Student: What is the target?

Tutor: A BrnT family toxin from Dyadobacter, possibly one domain of it. The site spans a helical stretch, nearby loops and strands, and the N-terminus.

Student: The target reads: MIEFEWDQNNIKHVCDDYPERGNTVFGVESVFYDPDFLVTSKRLIRGELRYYAVGVNSLEMVKAVVYTISGTKVRPISCWPANKQTKRYYYENRKN
The starting binder, a nanobody numbered sequentially along its chain, reads: QVQLVESGGGLVQAGGSLRLSCAASGSTFNTIKMGWYRQAPGKQRELVATIYSRGQINYADSVKGRFTISRDNAKNTVYLQMNSLKPEDTAVYYCRHIRLEGLRASAYWGQGTQVTVSS

Computed backbone of the complex, before any changes:
Amino acid sequence: MIEFEWDQNNIKHVCDDYPERGNTVFGVESVFYDPDFLVTSKRLIRGELRYYAVGVNSLEMVKAVVYTISGTKVRPISCWPANKQTKRYYYENRKN
Amino acid sequence: QVQLVESGGGLVQAGGSLRLSCAASGSTFNTIKMGWYRQAPGKQRELVATIYSRGQINYADSVKGRFTISRDNAKNTVYLQMNSLKPEDTAVYYCRHIRLEGLRASAYWGQGTQVTVSS
């Protein structure tokens, strides 16, 4: 089981601040359960390693996510609809 | 290793009903998502319905209101009740499980069961 870290700060940023994105906690977590989940880059931001990735959510929508690893837990930072280039990259690398 | 076995397919007249079953054998406790996909000759495999272990359900628009996905956790079995069948529903129907092994999700597919809807 993937363990996720959620607190008031990242729930607010990921889900509440962008209501047009329609993110829910479950919907964001579901992206990480995609067998074709694909890390696209890593960036060091203020001493914290952030991962950029793409996958499909529970509604089969292609999403871009940013997250960090906090101990053994995944901490989501952002989630948004993938653009056309990112969708193409995802489908070109899909194996499952 | 998990094996998935579909059953319940066959020939049925338009307007009829079928119930598909997908039984999982072997160790199954890490399954997080189960679903049905279908593939007609010359077409790409497409989503029909999915259900997460946490209970969330999703349907393709083409089957909403006609098909119902459900599960029996005691039997490790997922079902697809297909009502008001149309010739367009003719396809091989595949069961799929997504299992979480550590931090990695893996897909497991059944071999498929043929559904043929005649007019």
């Amino acid at each position: 089981m993937i363990e996720f870290e959620w607190d008031q700060n990242n729930i607010k940023h990921v889900c509440d601040d962008y209501p047009e994105r329609g993110n829910t906690v479950f919907g964001v977590e579901s992206v990480f359960y995609d067998p074709d989940f694909l890390v696209t880059s890593k960036r060091l931001i203020r001493g914290e390693l952030r991962y950029y990735a793409v996958g499909v959510n529970s509604l089969e929508m292609v999403k871009a996510v940013v997250y960090t690893i906090s101990g053994t837990k995944v901490r989501p930072i952002s989630c948004w609809p993938a653009n056309k280039q990112t969708k193409r990259y995802y489908y070109e690398n899909r194996k499952n | 290793q998990v094996q998935l076995v579909e059953s319940g397919g066959g020939l049925v007249q338009a307007g009829g009903s079928l119930r598909l079953s997908c039984a999982a054998s072997g160790s199954t406790f890490n399954t997080i998502k189960m679903g049905w996909y279908r593939q007609a000759p010359g077409k790409q495999r497409e989503l029909v319905a999915t259900i997460y272990s946490r209970g969330q359900i999703n349907y393709a628009d083409s089957v909403k209101g006609r098909f119902t996905i459900s599960r029996d956790n005691a039997k490790n079995t997922v079902y697809l009740q297909m009502n008001s069948l149309k010739p367009e529903d003719t396809a091989v129907y595949y069961c799929r499980h997504i299992r979480l092994e550590g931090l990695r999700a893996s897909a497991y597919w059944g071999q498929g069961t043929q559904v043929t809807v005649s007019s």

Tutor: All structures and binding effects here are computed, not measured. Each trial modifies the best design so far, the incumbent.

Student: In CDR2, Y52 touches target F26, S30 and S58, while R54 lies against F26 and forms a salt bridge with E29. Are Y52F and R54Y predicted to strengthen or weaken binding?

Tutor: To weaken it greatly, leaving no reliable pose. Losing the hydroxyl, the charge pair or both may be responsible.

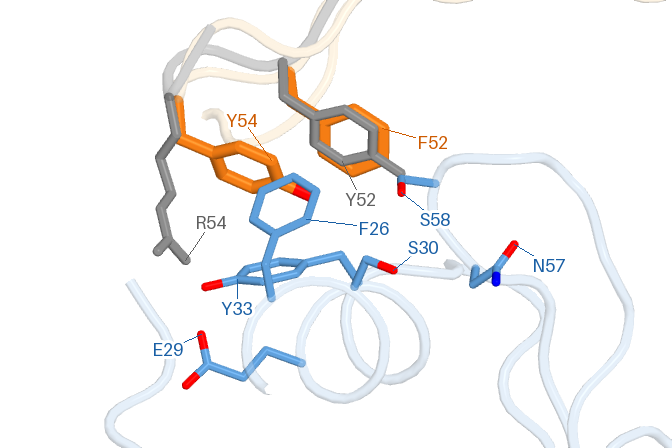
Y52F and R54Y near target F26, E29 and S30, with old side chains gray, new ones orange and target residues blue. The close-ups each come from a single predicted structure, whose polar contacts are dashed; a bond that most other predictions lack is treated as absent in the text.

Student: L100, in CDR3, contacts target M1, I2 and Y33. Would L100P with Y52R bind better or worse than the incumbent?

Tutor: Far worse, by prediction, with no dependable placement. Arginine may suit F26 less than a ring does, and proline may distort CDR3.

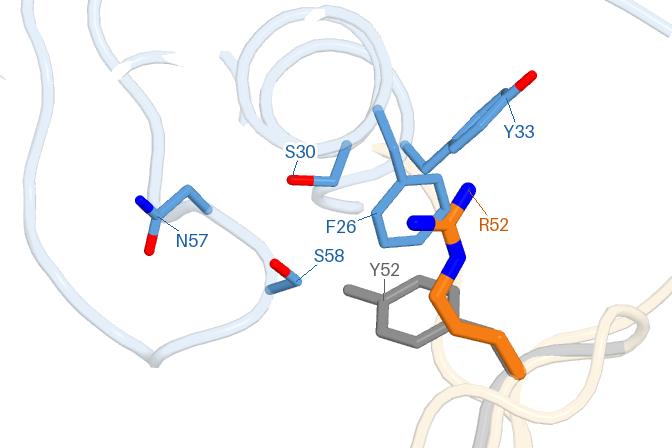
Y52R laid onto the earlier design's pose, near target F26, S30 and S58.

Student: I98, also in CDR3, rests on target P35. Do I98L and L100T make the binder less effective?

Tutor: Yes, much less in the model, which cannot place it confidently. Leucine branches differently and threonine adds polarity, so either could disturb nonpolar packing.

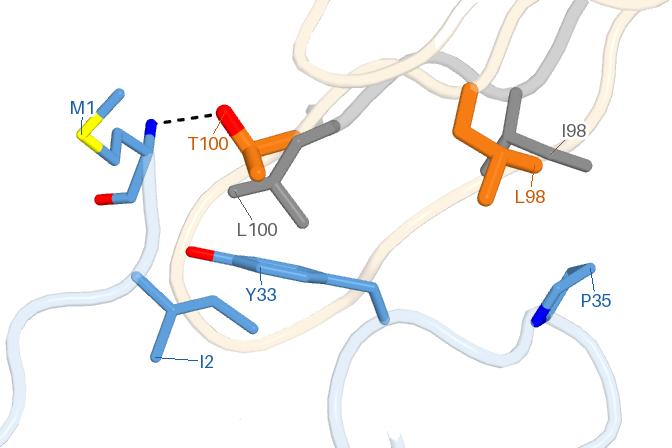
I98L and L100T near target M1, I2, Y33 and P35.

Student: Binder R96 grazes target P35 and N96. What is R96K with I98V likely to do to binding?

Tutor: Likely nothing, so the incumbent stays. K96 has no lasting contact, while V98 still meets P35, apparently without needing isoleucine's extra carbon.

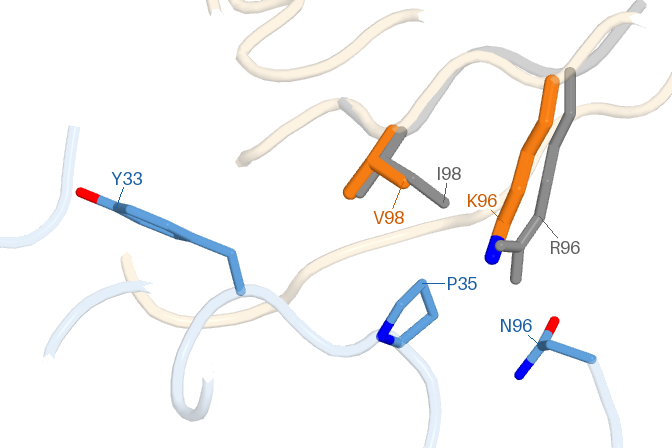
R96K and I98V near target Y33, P35 and N96.

Student: Is R54P with L100F, changing contacts to the target's helix and N-terminus, expected to increase affinity?

Tutor: No, a large decrease is expected, and the pose is uncertain. Proline cannot pair with E29 and may bend CDR2, though phenylalanine could contribute too.

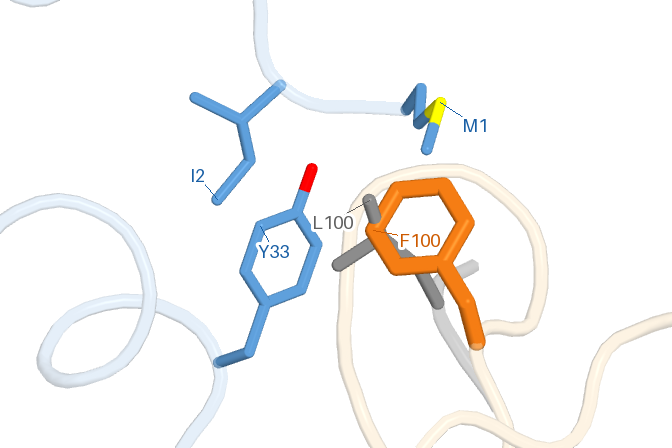
L100F near target M1, I2 and Y33.

Student: N58, in CDR2, touches target L59. Is N58F with I98V predicted to strengthen or weaken binding?

Tutor: To strengthen it, giving a new incumbent. F58 reaches target F26, S58 and L59, and V98 keeps P35. In the framework, Y37 gains a hydrogen bond to target E60 and L47 meets L59. Binder K33 loses its salt bridge to E60, and Y52 leaves S30. The ring plausibly covers a hydrophobic patch better than asparagine, though it isn't tested alone.

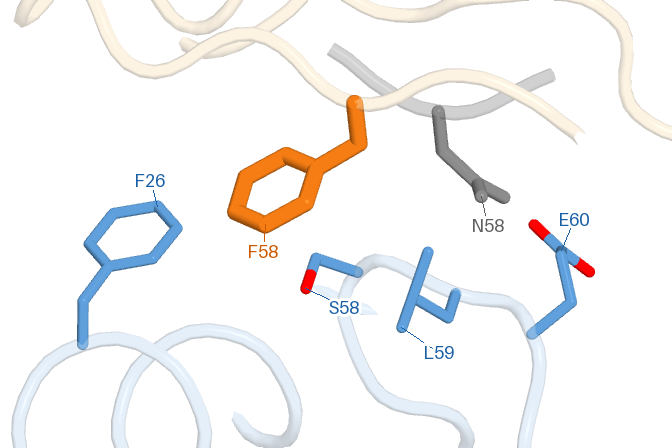
N58F near target F26, S58, L59 and E60.

Student: Binder Y59 only brushes target L59, and R96 brushes P35, E60 and N96. Would Y59L with R96K bind better or worse?

Tutor: Worse, in the prediction. Neither new residue holds a contact, although binder L103 gains one with target I2. Such marginal contacts explain little; Y59 may help support CDR2.

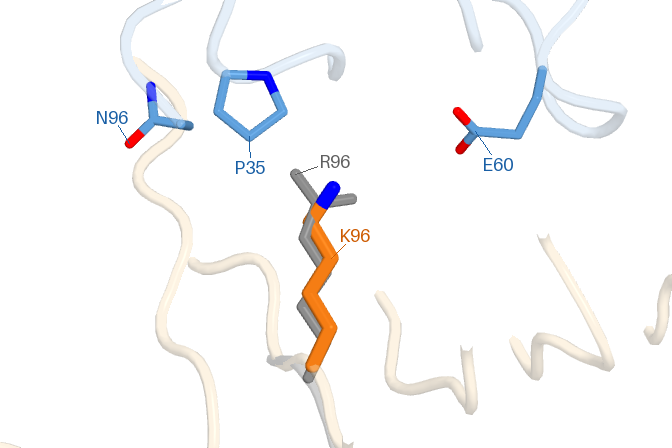
R96K near target P35, E60 and N96.

Student: V98 sits on target P35, and binder A107 on P35 and N96. Do V98P and A107N make the binder less effective?

Tutor: Yes, predicted binding falls sharply, with no trustworthy pose. Proline removes a backbone hydrogen-bond donor, and asparagine brings polar bulk beside P35. Either might spoil the fit.

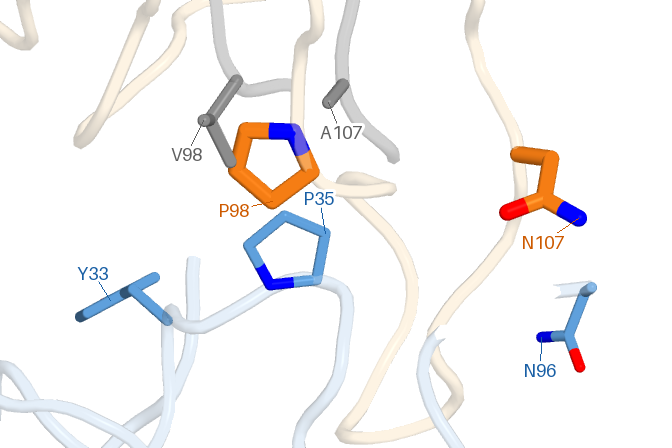
V98P and A107N near target Y33, P35 and N96.

Student: What are Y59F and V98E likely to do, at the binder's light contact with L59 and its packing on P35?

Tutor: Likely diminish binding greatly; no convincing pose emerges. I suspect the negative charge against nonpolar P35, near acidic D34, but can't exclude the lost hydroxyl.

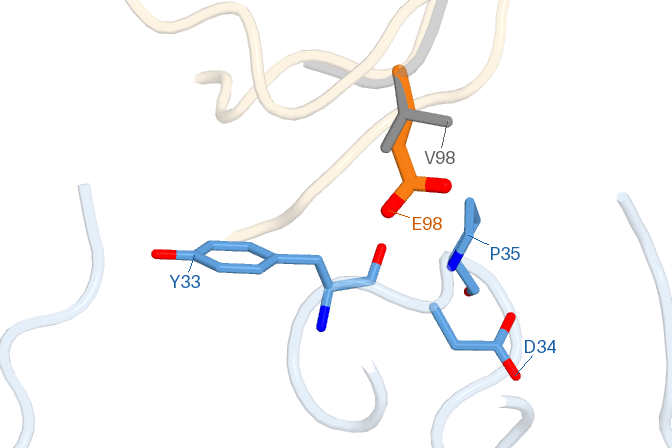
V98E laid onto the earlier design's pose, near target Y33, D34 and P35.

Student: F58 covers target F26, S58 and L59. Is F58L with V98Y, beside P35, expected to increase affinity?

Tutor: No, a steep decrease is expected, without a settled pose. Leucine offers less flat surface, and tyrosine may be too large where valine fits.

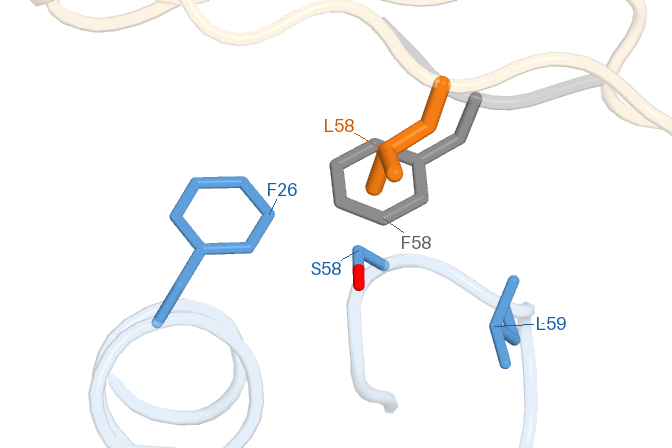
F58L near target F26, S58 and L59.

Student: I32, in CDR1, leans on target Y33. Is I32T with R96L, at that light contact near P35, predicted to strengthen or weaken binding?

Tutor: To weaken it greatly. T32 still touches Y33, while L96 has no stable contact. Binder L47 loses L59, yet K33 regains E60, L103 meets I2, and R45 hydrogen-bonds to the backbone of target N96. These shifts don't explain the drop. Perhaps polarity beside Y33, or losing arginine, is costly.

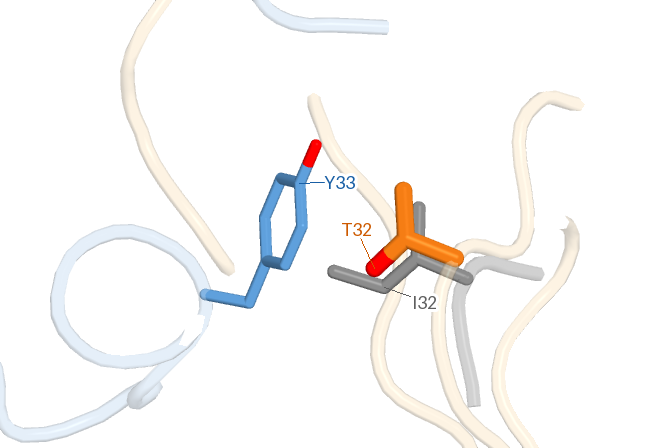
I32T beside target Y33.

Student: In CDR3, R104 has no steady partner and S106 skims target P35. Would R104I with S106G bind better or worse?

Tutor: Neither; the prediction is about the same, so the incumbent stays. I104 remains unengaged and G106 still skims P35, though binder A105 loses Y33. Both positions seem peripheral.

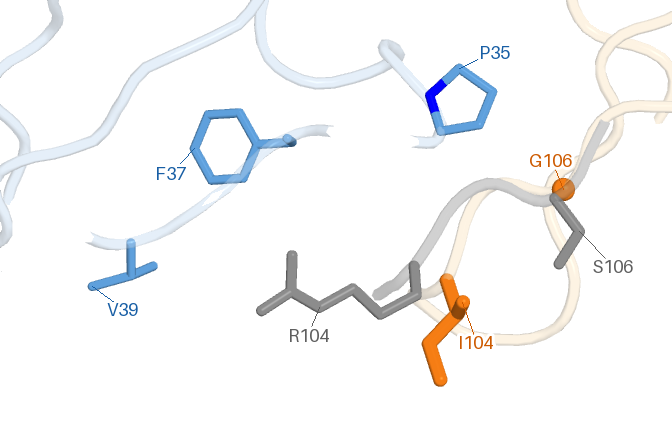
R104I and S106G, with target P35, F37 and V39.

Student: Do I32V, against target Y33, and L100F, against M1, I2 and Y33, make the binder less effective?

Tutor: No, about equally effective as modelled, and neither is kept. V32 retains Y33, and F100 touches I2 and Y33 but not M1. Binder A105 loses Y33, while R96 hydrogen-bonds to the backbone of target N96. This tolerance points toward R54P in the earlier pairing with L100F, although the background differs.

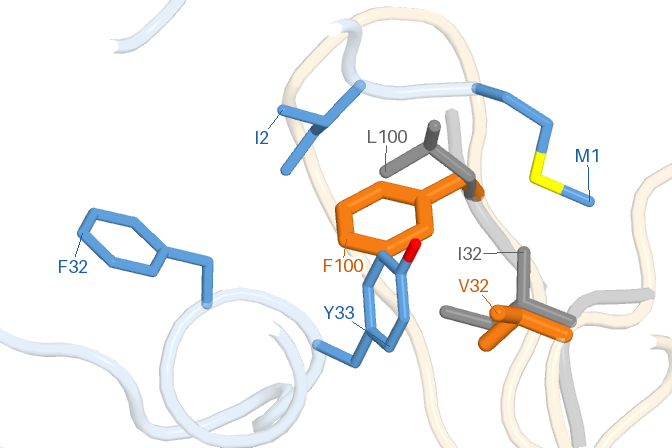
I32V and L100F near target M1, I2, F32 and Y33.

Student: Binder A105 touches target Y33 and P35. What is A105V with I32V, also against Y33, likely to do?

Tutor: Likely enhance binding, and this becomes the incumbent. Both valines keep the same partners. V105 may fill the space by Y33 and P35 more fully, but the gain belongs to the pair.

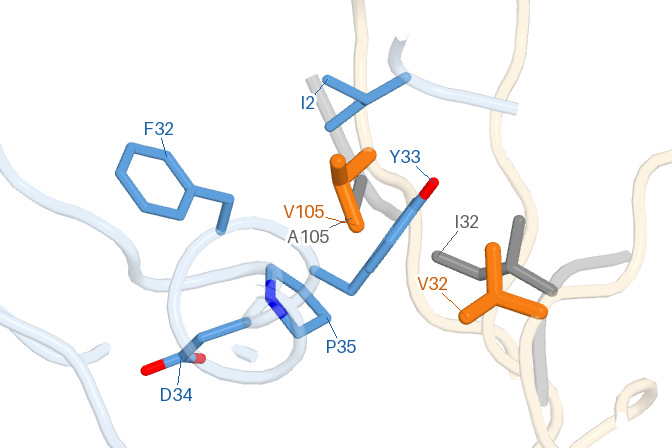
I32V and A105V near target I2, Y33, D34 and P35.

Student: Is S106T, where the binder skims target P35, expected to increase affinity?

Tutor: No, essentially no change is expected, so serine stays. Threonine hardly reaches P35 either, and its extra methyl probably has little to cover.

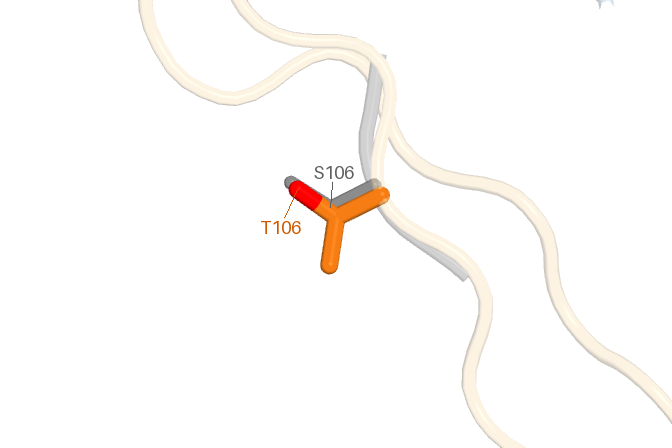
S106T, with no target residue close enough to be drawn.

Student: L100 now lies against target M1 and I2. Is L100A predicted to strengthen or weaken binding?

Tutor: To strengthen it, and alanine is kept. A100 touches Y33 and makes a backbone-to-backbone hydrogen bond with M1. Binder V32 gains M1, and L103 gains I2 and V74. The small side chain may let the loop settle against the N-terminus. Size alone is no rule, since phenylalanine is tolerated and the variants with threonine or proline fare badly, all alongside other replacements.

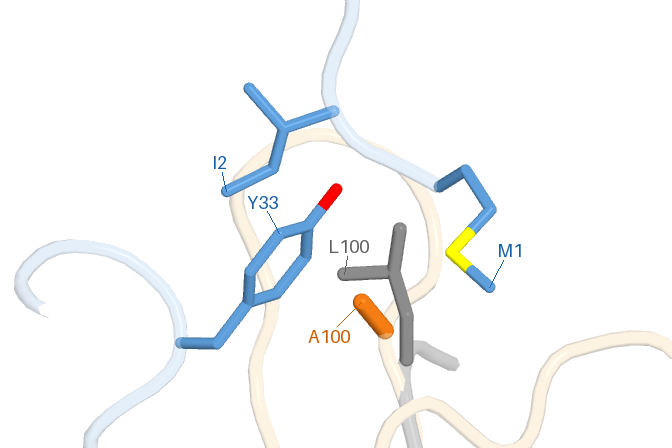
L100A near target M1, I2 and Y33.

Student: Which design comes out best overall?

Tutor: That one, carrying I32V, N58F, I98V, L100A and A105V. It has a confident modelled interface and is predicted to bind far better than the start.
Its sequence is: QVQLVESGGGLVQAGGSLRLSCAASGSTFNTVKMGWYRQAPGKQRELVATIYSRGQIFYADSVKGRFTISRDNAKNTVYLQMNSLKPEDTAVYYCRHVRAEGLRVSAYWGQGTQVTVSS

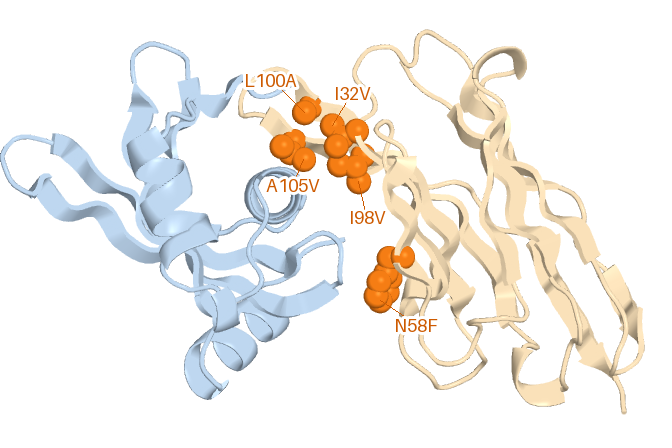
The final complex, with the target pale blue, the binder pale orange and side chains that differ from the start as orange spheres.

Student: So what does this target want from a binder?

Tutor: The predictions favor compact nonpolar side chains around target Y33 and P35: valines at binder positions 32, 98 and 105, with A107 alongside. At the target's N-terminus they favor alanine at 100, its backbone bonded to M1, with L103 against I2 and V74. In CDR2 they favor Y52 and Q56 against target F26, phenylalanine at 58 against L59, and R54 paired with E29. Framework L47 rests on target E60, and R96 on P35. Binder positions 104 and 106 seem to matter little.

They disfavor variants that replace Y52, R54 or Y59, put proline in these loops, place charge or a bulky ring at 98, or add polarity at 32, 100 or 107. Those warnings all come from paired replacements, so blame for any single residue remains an inference.